# Antibody Fv mutants against a cold shock domain-containing protein

The target is a cold shock domain-containing protein.

Target: MKGTVKFFNEMKGFGFIAAEDGKEYFVHQSDLEEGLRLSEDDTVVFDVEEGDRGPKATNVKKDDSAE

Starting binder, an antibody Fv (VH and VL, each numbered sequentially): VH: QVQLQESGPGLVKPSETLSLTCTVSGGSISDSKYNWGWIRQPPGKGLEWIGSIDHRGRTQYNPSLKSRVTISVDTSKNQFSLKMNSMTAADTAVYYCAREPLYYEIGGYIDVLFYFDYWGQGTLVTVSS VL: QSALTQPPSVSGAPGQRVAISCTGSSAFDNPWLFIHWYQQLPRTAPKLLIYGGNKRPSGVPDRFSGSQSGTSASLVITGLQPEDEADYFCQSIAYPSLIDVFGTGTKVTVL

The two are predicted to dock like this:
Amino acid sequence: MKGTVKFFNEMKGFGFIAAEDGKEYFVHQSDLEEGLRLSEDDTVVFDVEEGDRGPKATNVKKDDSAE
Amino acid sequence: QVQLQESGPGLVKPSETLSLTCTVSGGSISDSKYNWGWIRQPPGKGLEWIGSIDHRGRTQYNPSLKSRVTISVDTSKNQFSLKMNSMTAADTAVYYCAREPLYYEIGGYIDVLFYFDYWGQGTLVTVSS
Amino acid sequence: QSALTQPPSVSGAPGQRVAISCTGSSAFDNPWLFIHWYQQLPRTAPKLLIYGGNKRPSGVPDRFSGSQSGTSASLVITGLQPEDEADYFCQSIAYPSLIDVFGTGTKVTVL
Repeated sequence: MKGTVKFFNEMKGFGFIAAEDGKEYFVHQSDLEEGLRLSEDDTVVFDVEEGDRGPKATNVKKDDSAE
Repeated sequence: QVQLQESGPGLVKPSETLSLTCTVSGGSISDSKYNWGWIRQPPGKGLEWIGSIDHRGRTQYNPSLKSRVTISVDTSKNQFSLKMNSMTAADTAVYYCAREPLYYEIGGYIDVLFYFDYWGQGTLVTVSS
Repeated sequence: QSALTQPPSVSGAPGQRVAISCTGSSAFDNPWLFIHWYQQLPRTAPKLLIYGGNKRPSGVPDRFSGSQSGTSASLVITGLQPEDEADYFCQSIAYPSLIDVFGTGTKVTVL
């Protein structure tokens, strides 16, 4: 699934992705590879998993093809 | 068994800089699962978060205080510190240090829980001539 | 604007039920962020009482319970005891700033 990072706070260790389906997806730092840095407005691709509080993003990667 | 203890002067003159240190025992300040915070309470009033720091030295501050506050960490001493410039009588308060867990895991899920689970006993700082 | 509002005081007789509200602005309307509660006995540091909206740490009596819906949370004390006379604070993270915010505080008086 594709989306845009709404925010990611490294100190709090979480953020949200505004996805192409019109939903927001939770992302936690433990679901990111070490060294991956997410910033507001980054374009990403990710898998969707069902989390305790709703759907969450996993396997998050930056999508350079989407500019 | 994590314990936090504030240390520093109890009296500060107006316009001077407050410097406080929190010593952590029974746990490591280098633990990436925790942030470390400073909170203050004027006598008879409520709690005000001053700011927090992580194990890498990244900080977040209360916007109302940000221009006067610096929080730092010394992992070799297992300590973190508060400096607050330009003290006034309005800054008279009990100052607490506290630990902030970043997450809570149940059954393979992570909840984002940003509470303060261990607190120091607090130190009164009076700003007076 | 980033405020958690509590009543200044509530009171009850021993054995009664009291409830403390904590009401936030839209900055606290995020289903992934929780409201937590602290008890502060006279001349002591605050102590975590309820976390994650409704969970009790070990050692907290079950007469303390919490609930949360939208921007509002409630702490309920049933079977009120004299030792419950204290100040109570809610706390959460404001969104999107992600700053820590404490509630205005509530003094519980046992009559």

All structures and binding outcomes here are computed, not measured, and any of them may be wrong.

## 1. VL Trp32 to Leu

Trp32 sits in CDR-L1. In the starting design its broad ring lay against the target's Phe16, Phe26, Arg53 and Gly54. This swap put a smaller, non-aromatic side chain there.

The Trp32 to Leu variant was predicted to bind less strongly, so the starting design remained the running best. The model could not place Leu32 reliably, so its contacts are unknown. The likely reason is the loss of aromatic surface facing two phenylalanines and an arginine.

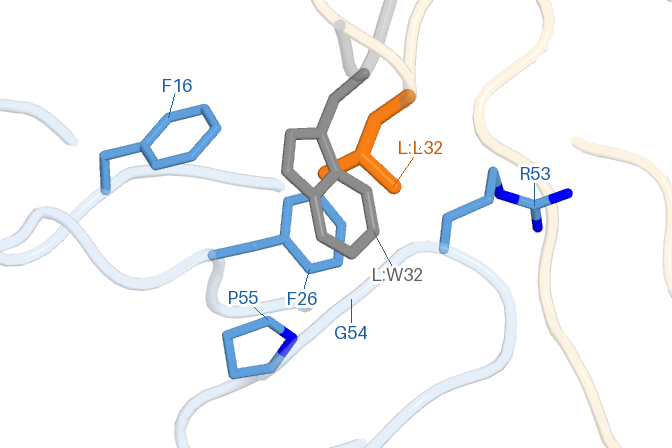
Close-up of VL Trp32 to Leu beside target Phe16, Phe26, Arg53, Gly54 and Pro55, with the old side chain gray, the new one orange and the target's residues blue. Each close-up shows one of several predicted models, with close polar atoms joined by dashes; the text follows the consensus of the predictions, so the two can differ.

## 2. VH Val112 to Met, VL Tyr95 to Trp, VL Leu98 to Trp

Val112, in CDR-H3, packed against target Phe14 and Phe26. In CDR-L3, Tyr95 hydrogen-bonded to target Lys6 and lay on Phe7 and Phe16, while Leu98 touched Phe7, Asn9, Lys12 and Phe14.

Consequence of the three swaps: binding was predicted to weaken, and the mutant was set aside. None of the new side chains had a trustworthy position. All three were larger than those they replaced, so crowding is a plausible cause, but the trial cannot show which swap mattered.

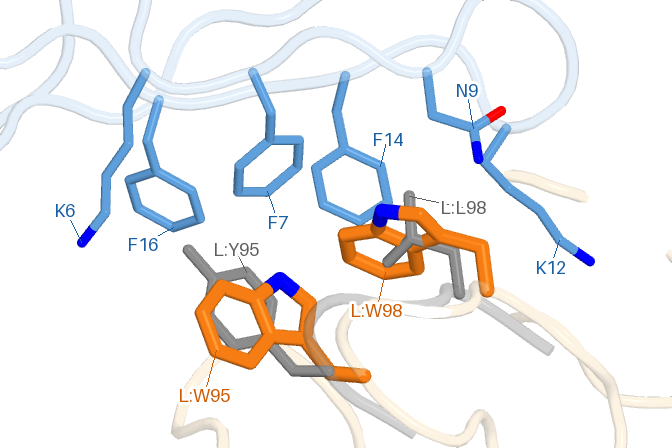
Close-up of VL Leu98 to Trp and VL Tyr95 to Trp, with target Lys6, Phe7, Asn9, Lys12, Phe14 and Phe16.

## 3. VH Tyr103 to Asp, VH Ile110 to His, VL Asn30 to Met

Tyr103 and Ile110, both in CDR-H3, packed against target His28. Asn30, in CDR-L1, rested on target Phe16.

Binding after these swaps was predicted to be on par with that of the running best, which was kept. The binder settled in a shifted pose. His110 now hydrogen-bonded to the backbone of target Arg53 and packed on Arg53 and Gly54, while Asp103 and Met30 had no lasting contact. Elsewhere, VH Tyr104 gained a hydrogen bond to the backbone of target Lys12, and VH Val112 lost its contact with Phe26. Gains and losses may have roughly cancelled.

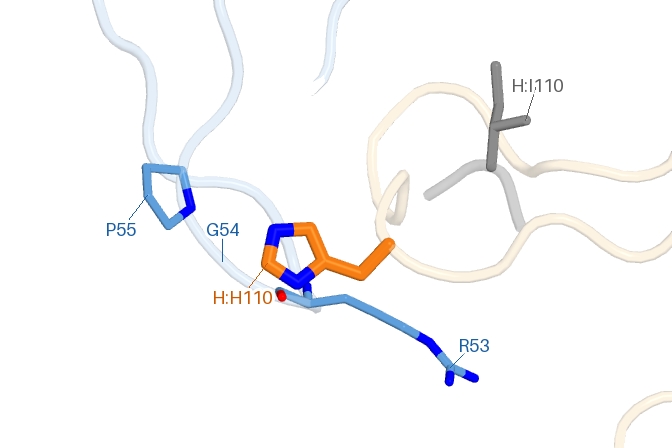
Close-up of VH Ile110 to His near target Arg53, Gly54 and Pro55, with the old binder laid onto the new pose.

## 4. VH Ile53 to Leu, VH Arg56 to Glu, VH Tyr109 to Leu

In CDR-H2, Ile53 only grazed target Met11, and Arg56 sat near target Arg37, a pairing of like charges. Tyr109, in CDR-H3, packed against target Asp52.

Under this trio, binding to the target was predicted to be essentially unaffected, and the running best did not change. Leu53 made the same marginal contact as Ile53. Glu56 came only slightly within reach of Arg37, without a salt bridge, and Leu109 brushed Asp52 and Lys56. These positions probably contributed little, so changing them together cost little.

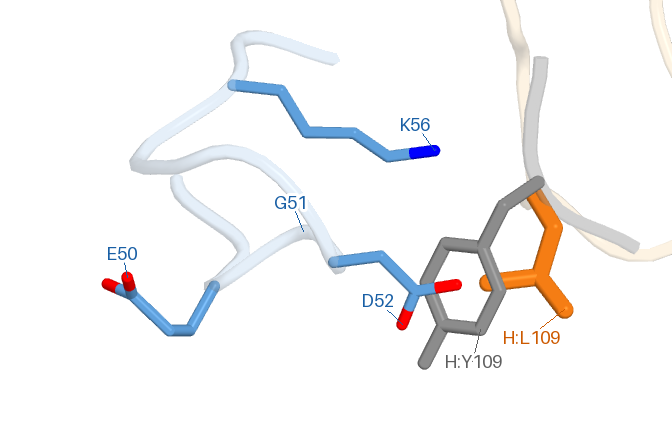
Close-up of VH Tyr109 to Leu, with target Glu50, Gly51, Asp52 and Lys56.

## 5. VH Arg58 to Asn, VH Tyr109 to Phe, VL Tyr95 to Asp

Arg58, in CDR-H2, packed on target Glu10 and formed a salt bridge with it. Tyr109 again started from its contact with Asp52, and VL Tyr95 from its hydrogen bond to Lys6 and its packing on Phe7 and Phe16.

The mutant was predicted to bind less strongly, and it was not carried forward. No new side chain was placed with confidence. Neutral Asn58 could not replace the salt bridge, and Asp95 had no aromatic ring to offer the phenylalanines. Either loss might explain the result; the trial does not separate them.

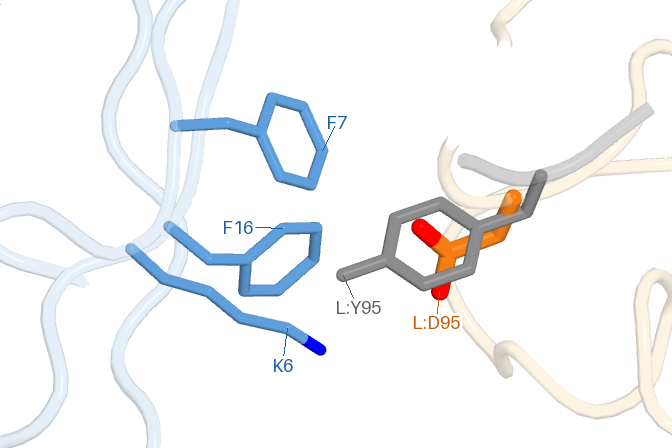
Close-up of VL Tyr95 to Asp, with target Lys6, Phe7 and Phe16.

## 6. VH Asn35 to Ser, VH Ile53 to Leu, VH Tyr109 to Ile

Asn35, in CDR-H1, packed on target Met11 and hydrogen-bonded to its backbone. Ile53 made its slight contact with the same methionine, and Tyr109 packed on Asp52.

Consequence of this set: predicted binding was preserved, with no change of running best. Ser35 and Leu53 made only faint contact with Met11, and Ile109 had no stable partner. VH Val112 also lost its contact with Phe14. The contacts alone would suggest a loss, so they do not explain the level result.

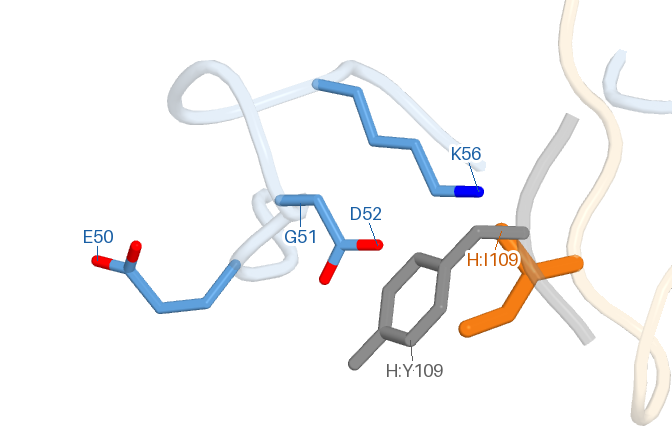
Close-up of VH Tyr109 to Ile, with target Glu50, Gly51, Asp52 and Lys56.

## 7. VH Arg56 to Lys

This single swap kept a positive charge in CDR-H2, at the position where Arg56 lay near target Arg37.

Binding of the Lys56 mutant was predicted to be on par with that of the running best, which stayed in place. Lys56 held no steady contact with the target. With no favorable contact there to begin with, little was probably at stake.

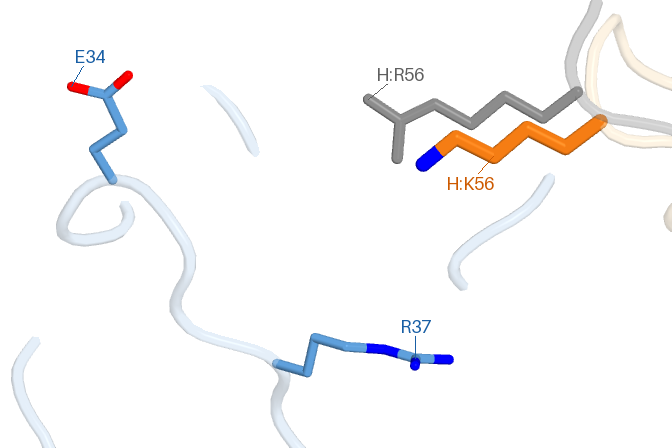
Close-up of VH Arg56 to Lys, with target Glu34 and Arg37.

## 8. VH Phe114 to Asn

Phe114, in CDR-H3, packed against target Lys12 and Phe14. The swap replaced a large aromatic side chain with a small polar one.

Under Phe114 to Asn, binding to the target was predicted to be better, and this mutant became the running best. Asn114 made only light contact with Lys12 and Phe14. Because the swap was made alone, the predicted gain belongs to it, but the contacts do not explain it: the new residue touched less, not more.

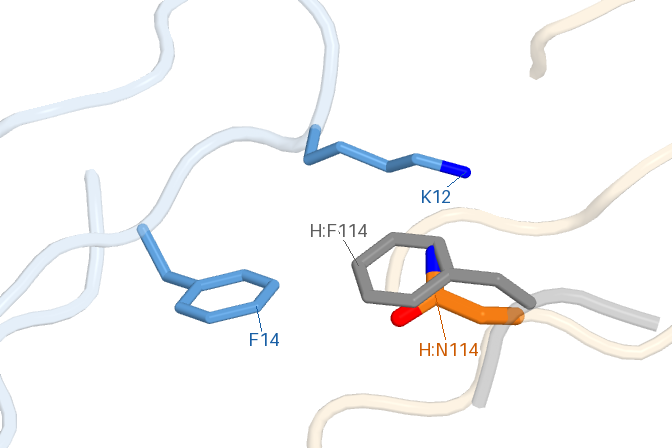
Close-up of VH Phe114 to Asn, with target Lys12 and Phe14.

## 9. VL Pro31 to Glu, VL Trp32 to Met, VL Asp100 to Tyr

In CDR-L1, Pro31 lightly touched target Arg53, while Trp32 now reached Lys56 as well as Phe16, Phe26, Arg53 and Gly54. Asp100, in CDR-L3, formed a salt bridge with target Lys12.

The triple mutant was predicted to bind far less strongly, and the Asn114 design was retained. The new side chains could not be placed reliably. Tyr100 lacks the negative charge that paired with Lys12, and Met32 lacks an aromatic ring; both losses may have contributed.

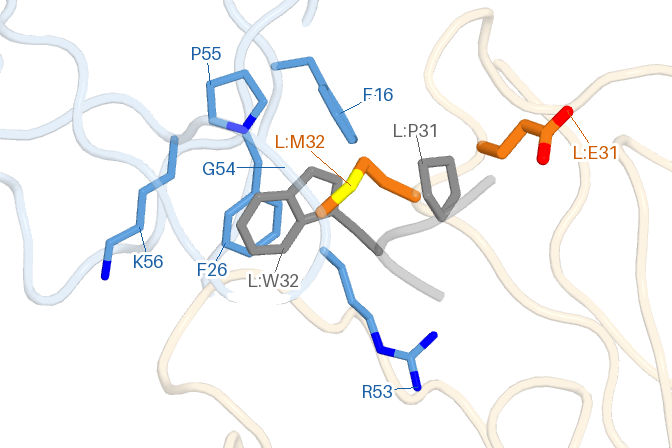
Close-up of VL Trp32 to Met and VL Pro31 to Glu, with target Phe16, Phe26, Arg53, Gly54, Pro55 and Lys56.

## 10. VL Trp32 to Met

Here the Trp32 swap was made by itself, starting from the same contacts with Phe16, Phe26, Arg53, Gly54 and Lys56.

Consequence of Trp32 to Met: predicted binding was weakened, and the running best was unchanged. Met32 still packed on Phe26 and Arg53 but lost Phe16, Gly54 and Lys56. As with Leu32, a narrower, non-aromatic side chain probably could not cover the same surface.

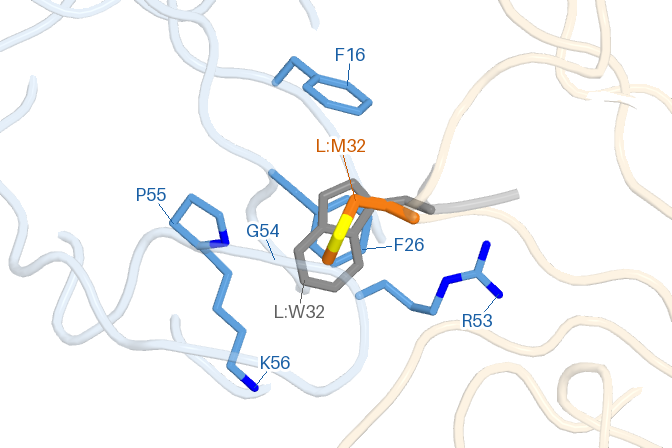
Close-up of VL Trp32 to Met, with target Phe16, Phe26, Arg53, Gly54, Pro55 and Lys56.

## 11. VH Leu102 to Lys, VL Leu33 to Gly, VL Leu98 to Ile

Leu102, in CDR-H3, packed on target Lys12. Leu33, in CDR-L1, packed on Phe14, and Leu98, in CDR-L3, covered Phe7, Asn9, Lys12 and Phe14.

Binding after the three swaps was predicted to be worse than that of the running best, which was kept. Lys102 hydrogen-bonded to the backbone of target Met11, and Ile98 kept all of Leu98's partners. Gly33 touched nothing steadily. The missing hydrophobic side chain at position 33 is a reasonable suspect, though not an isolated one.

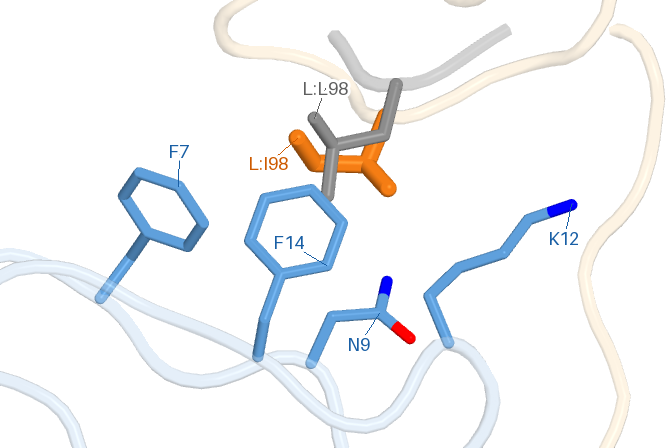
Close-up of VL Leu98 to Ile, with target Phe7, Asn9, Lys12 and Phe14.

## 12. VH Asp31 to Asn, VH Ile53 to Gly, VH Arg56 to Ser

Asp31, in CDR-H1, and Arg56, in CDR-H2, had no steady target contact in the running best. Ile53 still grazed Met11.

Under these swaps, binding to the target was predicted to be better, and the mutant became the running best. Asn31 and Ser56 remained without contacts, and Gly53 still just reached Met11. The one new contact, VL Lys55 coming near target Arg53, paired like charges and should not help. The contacts therefore leave the improvement unexplained, and no single swap can be credited.

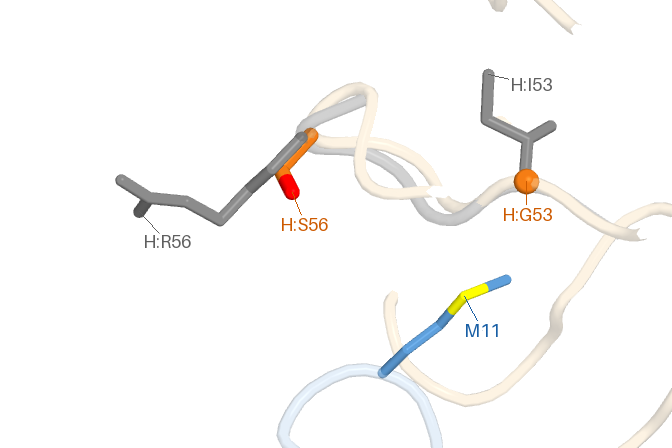
Close-up of VH Ile53 to Gly and VH Arg56 to Ser, with target Met11.

## 13. VH Asp54 to Tyr, VH Tyr103 to Val, VH Asp111 to Gly

Asp54, in CDR-H2, packed on target Met11. In CDR-H3, Tyr103 packed on His28 and Asp111 formed a salt bridge with Arg53.

The mutant was predicted to bind less strongly, leaving the running best as it was. Tyr54 had only a weak contact with Met11, while Val103 and Gly111 had none that lasted. VH Tyr104 and Leu102 picked up contacts with His28 and Lys12, but VL Tyr95 lost its hydrogen bond to Lys6. Losing the charge pair with Arg53 may have hurt, though the swaps came together.

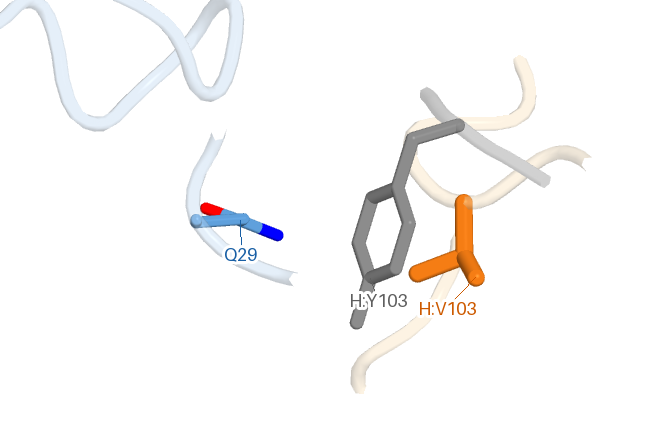
Close-up of VH Tyr103 to Val near target Gln29, with the old binder laid onto the new pose.

## 14. VH Pro101 to Leu, VL Phe34 to Tyr, VL Ile99 to Leu

Pro101, in CDR-H3, and Ile99, in CDR-L3, had no steady target contact. Phe34, in CDR-L1, packed on target Arg53.

Consequence of this trio: binding was predicted to strengthen, and all three swaps were carried forward in a new running best. Tyr34 still packed on Arg53, and Leu101 and Leu99 stayed out of contact. Around them, VH Gln60 gained packing on Met11 and a hydrogen bond to Lys12, and the backbone of VL Leu98 also hydrogen-bonded to Lys12. These added polar contacts probably helped, but the responsible swap is unknown.

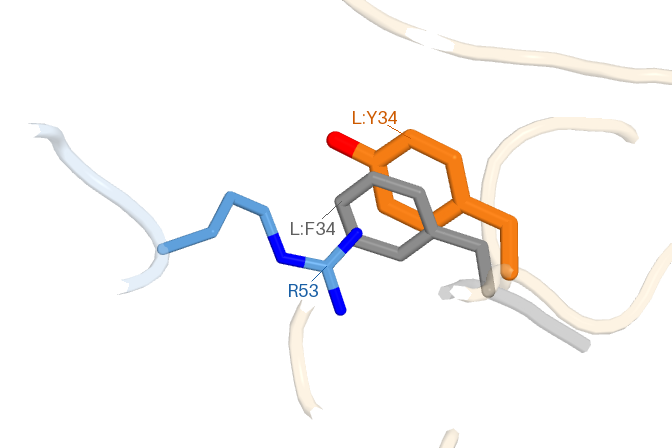
Close-up of VL Phe34 to Tyr, with target Arg53.

## 15. VL Pro31 to Phe, VL Leu33 to Lys, VL Pro96 to Arg

The backbone of Pro31 now hydrogen-bonded to target Arg53. Leu33 packed on Phe14, and Pro96, in CDR-L3, packed on Phe7.

Binding of this mutant was predicted to be far worse than that of the running best, so none of the swaps was kept. Phe31 had no stable contact. Lys33 moved against Arg53, and Arg96 lay near Lys6, although it also gained a salt bridge with target Glu40. VL Trp32 lost Arg53, Gly54 and Lys56. Adding positive charge beside a basic surface probably contributed.

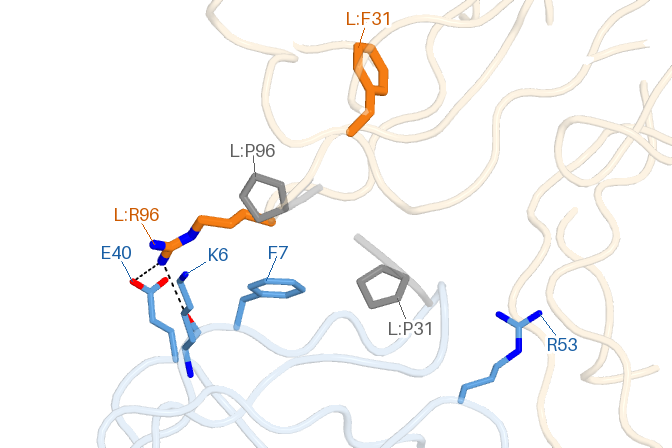
Close-up of VL Pro96 to Arg and VL Pro31 to Phe, with target Lys6, Phe7, Glu40 and Arg53.

## 16. VH Val112 to Ile, VL Tyr95 to Met, VL Leu98 to Ile

Val112 packed on Phe14 and Phe26. Tyr95 now hydrogen-bonded to both Lys6 and Glu24 while packing on Phe7 and Phe16. Leu98 combined its packing on Phe7, Asn9, Lys12 and Phe14 with the backbone hydrogen bond to Lys12.

Under the three swaps, binding to the target was predicted to be worse, and the running best stood. All three new residues kept their predecessors' packing partners, but the hydrogen bonds at positions 95 and 98 were gone. Met95 cannot replace tyrosine's hydroxyl, a likely part of the loss.

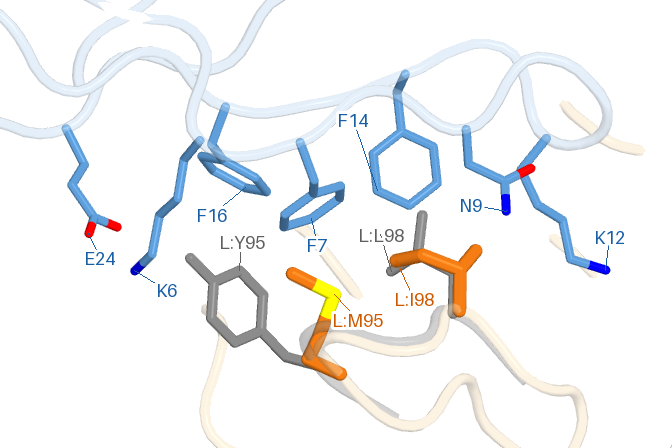
Close-up of VL Leu98 to Ile and VL Tyr95 to Met, with target Lys6, Phe7, Asn9, Lys12, Phe14, Phe16 and Glu24.

## 17. VH Gln60 to His, VL Tyr34 to Gln, VL Tyr95 to Trp

Gln60, in CDR-H2, packed on Met11 and hydrogen-bonded to Lys12. Tyr34 packed on Arg53, and Tyr95 had its hydrogen bonds to Lys6 and Glu24 plus packing on Phe7 and Phe16.

The mutant was predicted to bind far less strongly, and it was not adopted. His60 kept only the Met11 contact. Gln34 gained a hydrogen bond to Arg53, and Trp95 kept the phenylalanines but neither hydrogen bond. The combined loss of polar contacts is the likeliest explanation, with no single swap isolated.

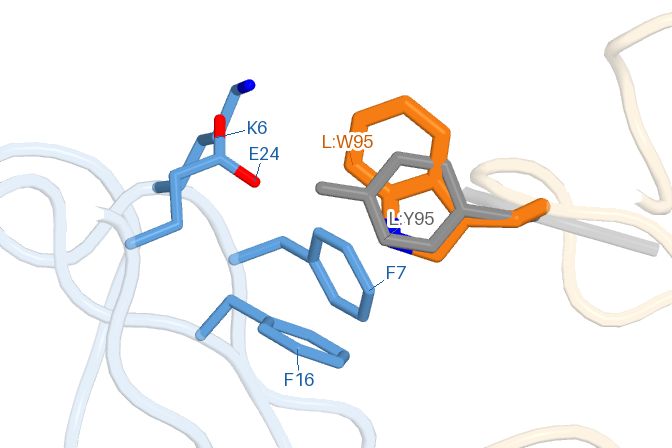
Close-up of VL Tyr95 to Trp, with target Lys6, Phe7, Phe16 and Glu24.

## Overall best

The overall best was the mutant from trial 14, predicted to bind far better than the starting design. It also carried the swaps kept from trials 8 and 12.

Final binder: VH: QVQLQESGPGLVKPSETLSLTCTVSGGSISNSKYNWGWIRQPPGKGLEWIGSGDHSGRTQYNPSLKSRVTISVDTSKNQFSLKMNSMTAADTAVYYCARELLYYEIGGYIDVLNYFDYWGQGTLVTVSS VL: QSALTQPPSVSGAPGQRVAISCTGSSAFDNPWLYIHWYQQLPRTAPKLLIYGGNKRPSGVPDRFSGSQSGTSASLVITGLQPEDEADYFCQSIAYPSLLDVFGTGTKVTVL

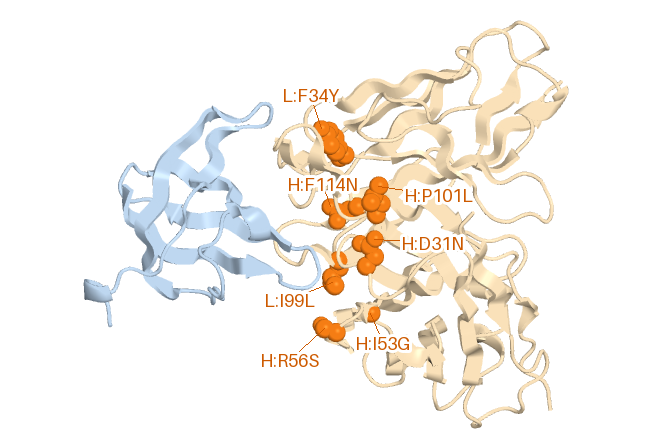
The whole final complex, with the target pale blue, the binder pale orange and the side chains that differ from the start shown as orange spheres.

## What this target wants from a binder

The predictions favor a hydrophobic, partly aromatic VL surface over the target's phenylalanines. Trp32 has the clearest support: Leu and Met each lowered predicted binding when swapped in alone. Tyr95 appears to need both its ring and its hydroxyl, and Leu98 and Leu33 look best left as leucine, but their replacements were tested only in groups.

Around that patch, charge and polarity should match the target. VH Arg58 faces Glu10, VL Asp100 faces Lys12, and VH Gln60 can hydrogen-bond to Lys12. Their replacements all came in mutants with weaker predicted binding, again alongside other swaps. Extra positive charge near Lys6 and Arg53 is best avoided, as are the changes tried at VL Pro31.

In VH, Asn is favored over Phe at 114, on the strength of a single isolated swap. Positions 53 and 56 tolerated every change tried, and Tyr109 could become Leu or Ile within sets that were predicted to hold level. Val112 is safest kept: Met and Ile appeared only in groups predicted to be weaker, so its own role remains uncertain.